Designing a minibinder for phloem filament protein

How can a helical binder cover a surface where greasy and aromatic side chains lie among charges and polar loops? This is the problem posed by a site on phloem filament protein from Benincaseae. Burying nonpolar surface is generally favorable, but the shapes must fit, and polar groups that lose their water need new partners.

Target sequence: MSSLPSICSKRWIKFPNVLIPCLQAIAEHGIEEFKKKHEVSLIYKNVVEGWYKELDDHGNTIRYRLHIQAYDCIRRLLKFEAVLLQQHAQNNEKSTITLESFEQIISYL

Starting binder, 92 residues: NNGKIPTPAERDENLDIMAALVFMIKLIKIWGISKVAKNPKNAKEYKKIKKGLDKLDKRIRRLMKTGILSKKTKKQLKKELLKLAKMVAALN

Co-folded model of the target and the binder:
């Protein structure tokens, strides 16, 4: 029986680096689901920041909150918050990623 | 020296950063496993990458026991993580 503390996070933890390719791939998946469902033209640019939350003690269910930049059809640079749920099969060879929400972030100064 | 003891708030922030890095290692491993499943020829190269990921994981977990994370060490960990992630991305 291990006495070491679990590093499973039940709260939002900020990614110290959003440049890794696998996180970019998750963000791209989310925007593609949104585009297909709503028949809109968006061109993915990048992830600017993000957080994760582990929903179980085994790391099989993870929720992501990603701030994504994308261009619209008239090339305005827009910012969105995508919330995605990733569920892993027990052998980790297969997973599903579901877009739970996708909302434009509008900043007023 | 950089021997100053972190404040409780600084220690908590350091632990969050290191926990996130360990989590990112897990993501990279899952991604690599997926690439091996899709193309078994990747297994030998992924095994080498996994050894690097495991070494990094062990180093980070040792650092977590102290709660100390210098700016230099943080930069080194992020750089090594990105390198390994790119190696997995490059798998066929």
């Amino acid at each position: 029986m291990s006495s070491l503390p679990s590093i499973c996070s039940k709260r939002w933890i900020k990614f110290p680096n959003v440049l890794i390719p696998c996180l970019q791939a998750i963000a791209e998946h989310g925007i593609e689901e949104f585009k297909k469902k709503h028949e809109v033209s968006l061109i993915y640019k990048n992830v600017v920041e993000g957080w994760y939350k582990e929903l179980d003690d085994h790391g099989n269910t993870i929720r992501y909150r990603l701030h994504i930049q994308a261009y619209d059809c008239i090339r305005r640079l827009l910012k969105f918050e995508a919330v995605l749920l990733q569920q892993h099969a027990q052998n980790n060879e297969k997973s599903t990623i579901t877009l739970e929400s996708f909302e434009q972030i509008i900043s007023y100064l | 020296n950089n021997g100053k003891i972190p404040t409780p708030a600084e220690r908590d922030e350091n632990l969050d950063i290191m926990a996130a890095l360990v989590f990112m290692i897990k993501l990279i491993k899952i991604w690599g496993i997926s690439k091996v499943a899709k193309n078994p020829k990747n297994a030998k190269e992924y095994k080498k990458i996994k050894k690097g990921l495991d070494k990094l994981d062990k180093r980070i977990r040792r650092l977590m026991k102290t709660g100390i994370l210098s700016k230099k060490t943080k930069k080194q960990l992020k750089k090594e993580l990105l390198k390994l992630a790119k190696m997995v991305a490059a798998l066929n």

All structures and binding outcomes here are computed predictions, not measurements. Each variant is made from the working design, the best so far, and compared with it. Edits always belong to the binder, and target residues are identified as such.

1. What does F23L + I33Y, both in helix 1, do to the starting design? Prediction: The pair is very harmful. Originally F23 nestles among target F15, Y52, E54, I62 and Y64, while I33 touches target E93. The variant cannot be placed reliably on the target, and this comparison does not separate the edits.

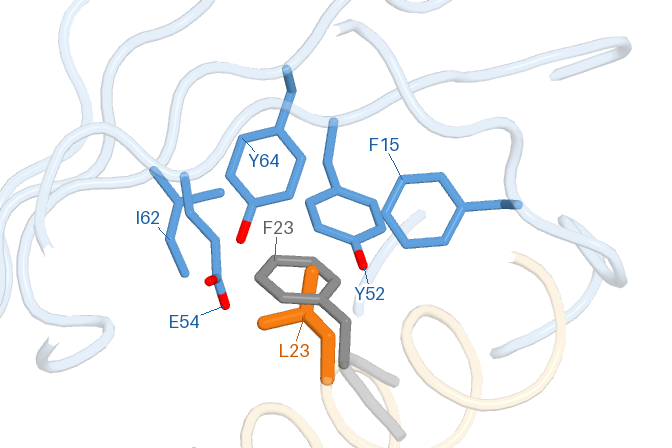
F23L is shown with the old side chain in gray, the new one in orange, and target F15, Y52, E54, I62 and Y64 in blue. Each close-up shows one of several predicted models, with close polar atoms joined by dashes; only those that persist from model to model count as bonds in the text.

2. How does A20E in helix 1 fare? Prediction: It does great harm. The small A20 lies against target P16, and with glutamate no dependable binding arrangement emerges. A longer, charged side chain probably lacks room here.

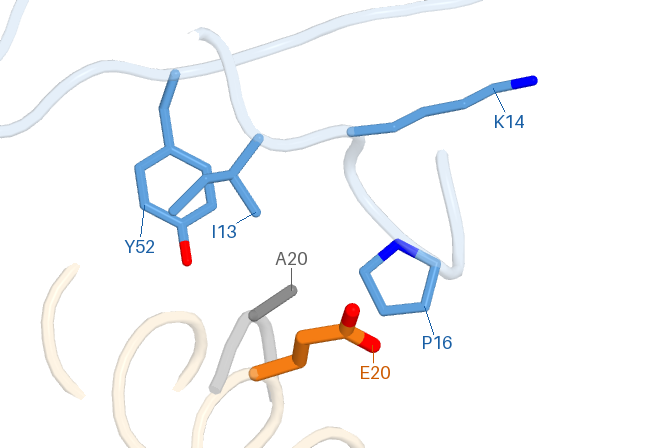
A20E is shown with target I13, K14, P16 and Y52.

3. What follows from L27M in helix 1? Prediction: The edit is very helpful. L27 touches target Y64, whereas M27 also reaches target F15, C22 and L23. Elsewhere, A37 gains contact with target E93, and L82 with target L19. The unbranched, flexible methionine seems to enter a hydrophobic recess that leucine fills less well. L27M joins the working design.

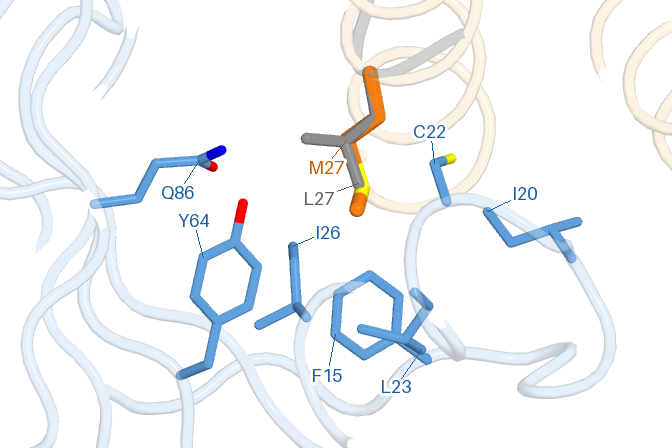
L27M is shown with target F15, C22, L23, Y64 and their neighbors.

4. What about the opposite exchange, M24L, in the same helix? Prediction: This one is harmful. M24 spans target F15, P16, N17 and I20, but leucine keeps only F15 and I20 from that set. M27 also loses target F15, and I33 loses target N92. Methionine's reach appears useful along this loop, and M24 stays.

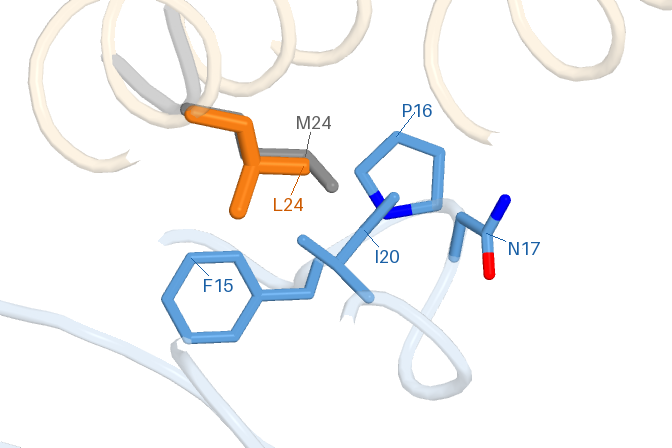
M24L is shown with target F15, P16, N17 and I20.

5. Does M18L in helix 1 make a difference? Prediction: It is harmless, leaving the design about level. Neither side chain has a lasting contact with the target, which probably explains why the exchange matters less here than at position 24. The edit is not carried forward.

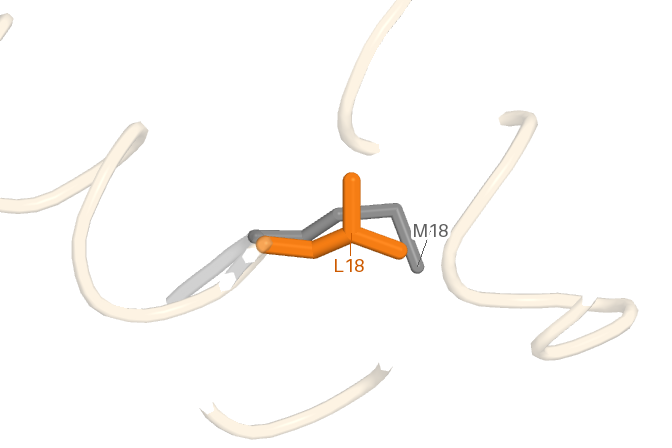
M18L is shown with no target residue near enough to draw.

6. What is the effect of F23S in helix 1? Prediction: The change is severely harmful. Serine replaces the ring lodged among target F15, Y52, I62 and Y64, and the modelled complex becomes uncertain. A small polar group presumably leaves this largely hydrophobic pocket unfilled.

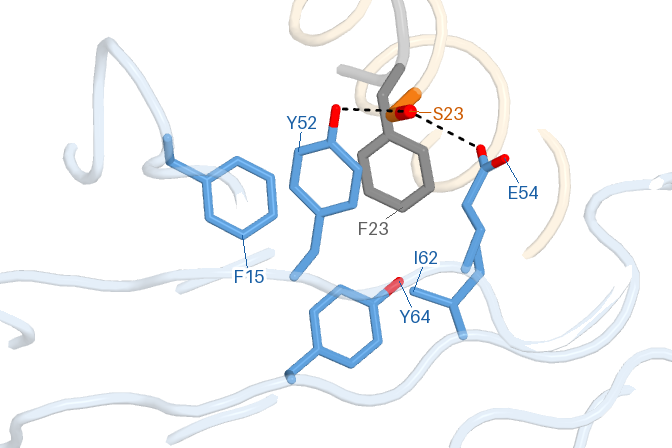
F23S is shown with target F15, Y52, E54, I62 and Y64.

7. How does the design respond to K26F in helix 1? Prediction: The edit is very harmful. K26 hydrogen bonds to the backbone of target H58 and G59 and rests against the latter. Phenylalanine's side chain cannot make those bonds, which may be why the variant finds no convincing placement.

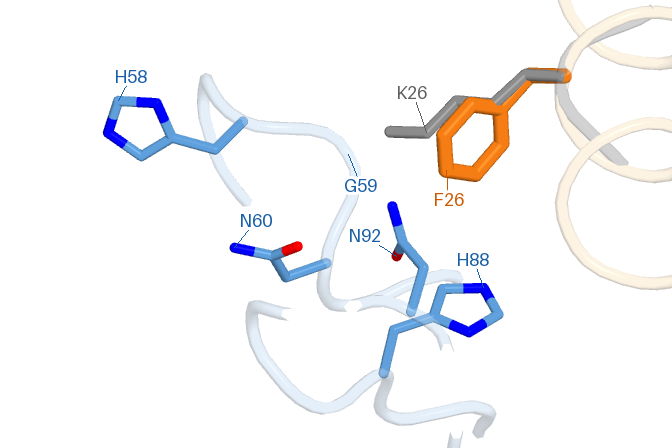
K26F is overlaid on the earlier design's pose, beside target H58, G59, N60, H88 and N92.

8. What comes of I17L + L21M in helix 1? Prediction: Together they are strongly harmful. Both positions touch target P16 before and after. Elsewhere, K78 loses its hydrogen bond to that proline's backbone, and I33 parts from target N92. These modest changes do not readily explain so large a decline, and neither edit can be singled out.

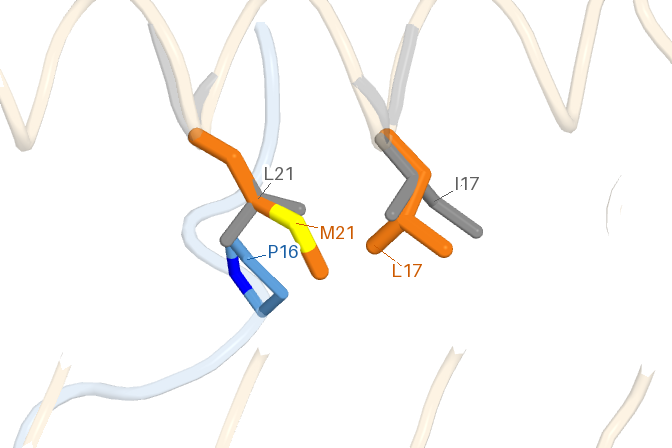
I17L + L21M is shown with target P16.

9. Where does F23V in helix 1 leave the design? Prediction: It is highly harmful. The phenylalanine contacts around target F15, Y52 and Y64 give way to a complex too uncertain to interpret. Valine is nonpolar but short and branched, suggesting that this pocket needs size and shape as well as greasiness.

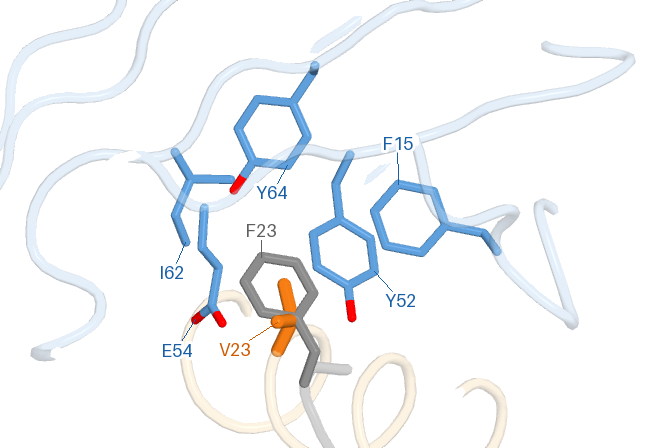
F23V is shown with target F15, Y52, E54, I62 and Y64.

10. What happens with A37E in helix 1? Prediction: The effect is harmful. A37 sits against target E93, while glutamate only grazes target N92, and both I30 and I33 lose contact with that asparagine. Repulsion between the new carboxylate and target E93 is a plausible cause.

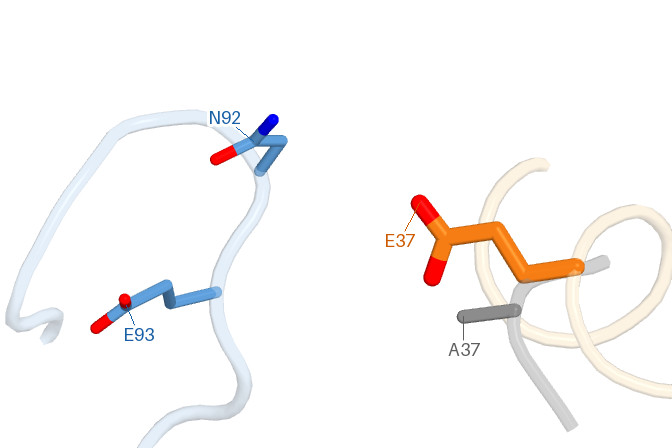
A37E is shown with target N92 and E93.

11. How does A20Q in helix 1 compare with the working design? Prediction: It is very harmful. Alanine's close approach to target P16 is replaced by an unreliable fit. Since neutral glutamine fares poorly just as glutamate does, bulk is a likelier explanation than charge alone.

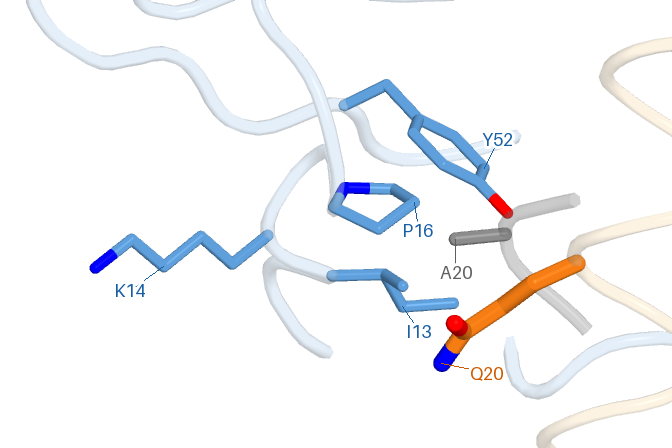
A20Q is shown with target I13, K14, P16 and Y52.

12. What does the charge reversal K26E in helix 1 bring? Prediction: It brings a large, harmful change. The lysine's bonds to the backbone of target H58 and G59 disappear, glutamate finds no regular partner, and I33 loses target N92. Backbone carbonyls need hydrogen bond donors, so a carboxylate is probably a poor match.

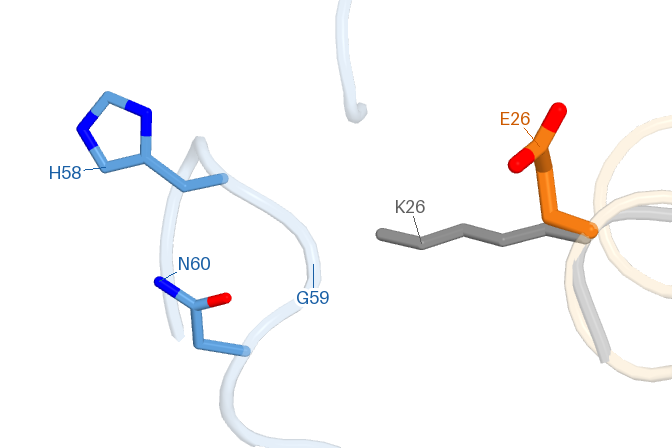
K26E is shown with target H58, G59 and N60.

13. How does F23M + S34H in helix 1 turn out? Prediction: The combination is very harmful. M23 keeps target Y52, E54 and I62 but loses target F15 and Y64, and H34 gives up serine's faint touch on target E93. A37 and L82 lose target E93 and L19 respectively, although the A19 backbone gains a hydrogen bond to target Y52. Incomplete pocket filling may contribute, but the edits are not separated.

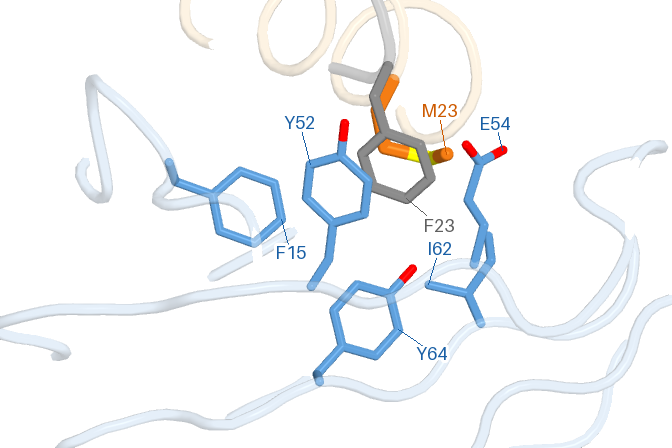
F23M is shown with target F15, Y52, E54, I62 and Y64.

14. What does F23L do on its own? Prediction: It is strongly harmful. Leucine retains target F15 and Y52 but no longer reaches target E54, I62 or Y64. Binder I33, A37 and L82 also shed contacts, suggesting that the ring helps seat the wider interface. This edit could therefore be enough to account for variant 1.

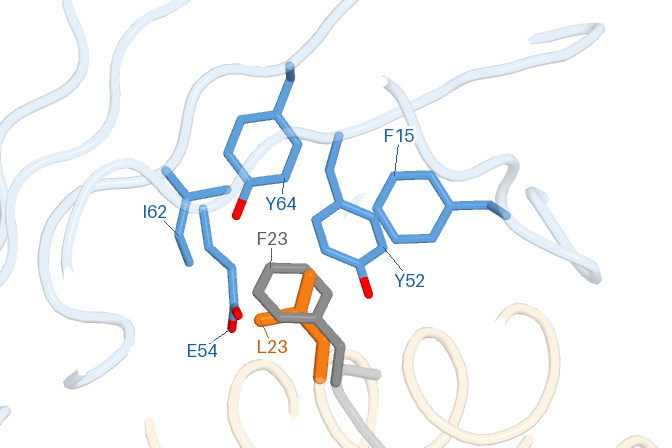
F23L is shown with target F15, Y52, E54, I62 and Y64.

15. What results from I17L + F23Y in helix 1? Prediction: The result is very harmful. L17 still touches target P16. Y23 keeps target F15, Y52 and I62, loses target E54, and hydrogen bonds to target Y64 in place of the earlier packing. I33 and A37 lose target N92 and E93 respectively. The hydroxyl may disturb the ring's fit, but I17L, also present in variant 8, could be responsible too.

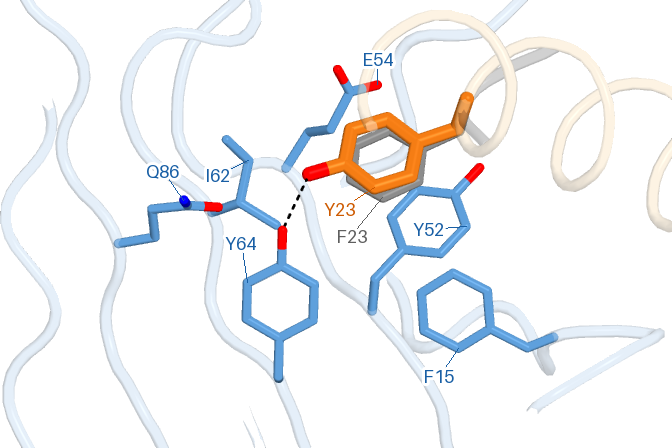
F23Y is shown with target F15, Y52, E54, I62, Y64 and Q86.

16. What about I30L + L82S, in helices 1 and 3? Prediction: The pair is harmless, with no clear gain. Leucine preserves isoleucine's contacts with target H88 and N92. Serine gives up target L19 and I20 and merely brushes target N17, while I33 loses target N92. The L82 contacts thus seem dispensable in this setting. Neither edit is kept.

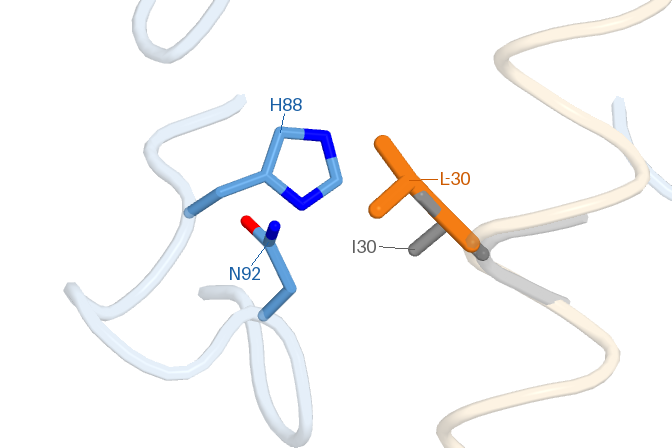
I30L is shown with target H88 and N92.

17. How does K26H + A85T, in helices 1 and 3, perform? Prediction: These edits are severely harmful. Histidine loses lysine's bonds to target H58 and G59, and position 85 moves from target I20 to target L19. The binder shifts: D16 meets target I13 and M27 meets target I20, but I17 and A20 leave target P16, and F23 leaves target E54. Either edit could drive the movement.

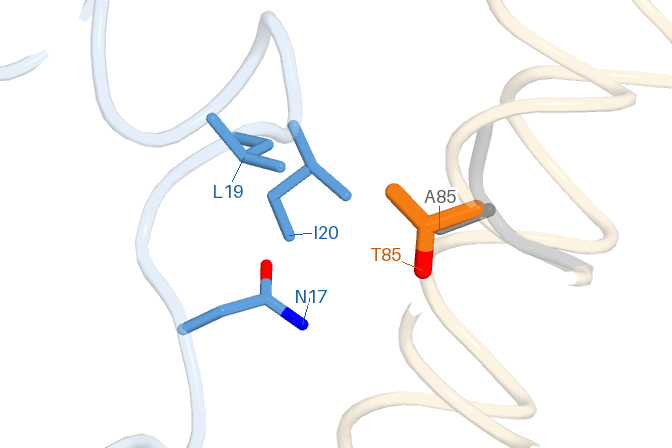
A85T is shown with target N17, L19 and I20, with the old binder overlaid on the new pose.

18. What is the effect of I30R in helix 1? Prediction: It is helpful. Arginine keeps isoleucine's contacts with target H88 and N92, and adds hydrogen bonds to target N60, N92 and the backbone of target G59. Its hydrocarbon stem apparently preserves the packing while its tip supplies donors to the polar loops. I30R joins L27M in the working design.

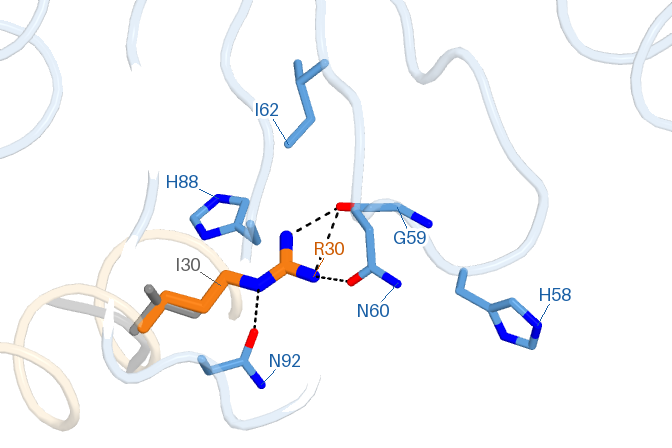
I30R is shown with target G59, N60, H88, N92 and their neighbors.

19. What follows from I28V + K78I, in helices 1 and 3? Prediction: The pair is helpful. I28 only skims target C22, whereas valine rests on target I20. I78 trades lysine's packing and hydrogen bond at target P16 for contact with target N17. L81 gains target I20, and L82 gains target N17. Helix 3 may settle more closely along this loop, though neither edit can take the credit alone. Both are kept.

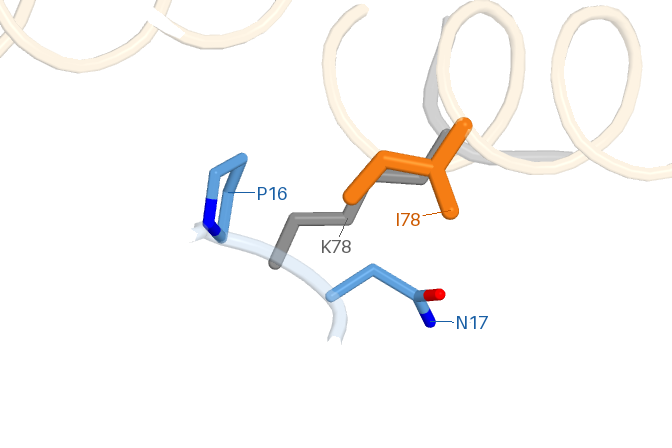
K78I is shown with target P16 and N17.

The best design overall carries L27M + I28V + I30R + K78I. It is predicted to be far better than the start, and its interface is modelled with confidence.

Final sequence: NNGKIPTPAERDENLDIMAALVFMIKMVKRWGISKVAKNPKNAKEYKKIKKGLDKLDKRIRRLMKTGILSKKTKKQLIKELLKLAKMVAALN

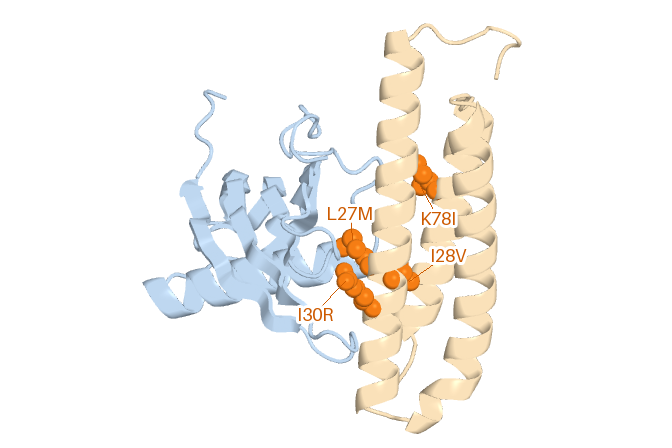
The final complex is shown with the target in pale blue, the binder in pale orange, and side chains that differ from the start as orange spheres.

What does this target want from a binder? The predictions favor a closely fitted hydrophobic core on helix 1. Phenylalanine at position 23 fills the pocket lined by target F15, Y52, I62 and Y64, and every variant replacing it fares far worse. Methionine is favored over leucine at both 24 and 27, reaching along the target P16 loop and toward target C22 and L23 respectively. Position 20, facing target P16, does best as the small alanine.

Around that core, the predictions favor long, positively charged hydrogen bond donors. R30 links the polar loops bearing target N60 and N92, and K26 forms a salt bridge with target E54 in the final model. Nonpolar V28 and I78 are favored as a pair beside target I20 and N17. D16 pairs with target R11, and W31 covers target P21 and C22, but no variant tests either.

The predictions argue against bulk at position 20, smaller side chains at 23, loss of lysine at 26, glutamate at 37, and the seemingly mild I17L + L21M. Positions 18 and 82 appear more forgiving, at least for the replacements tried.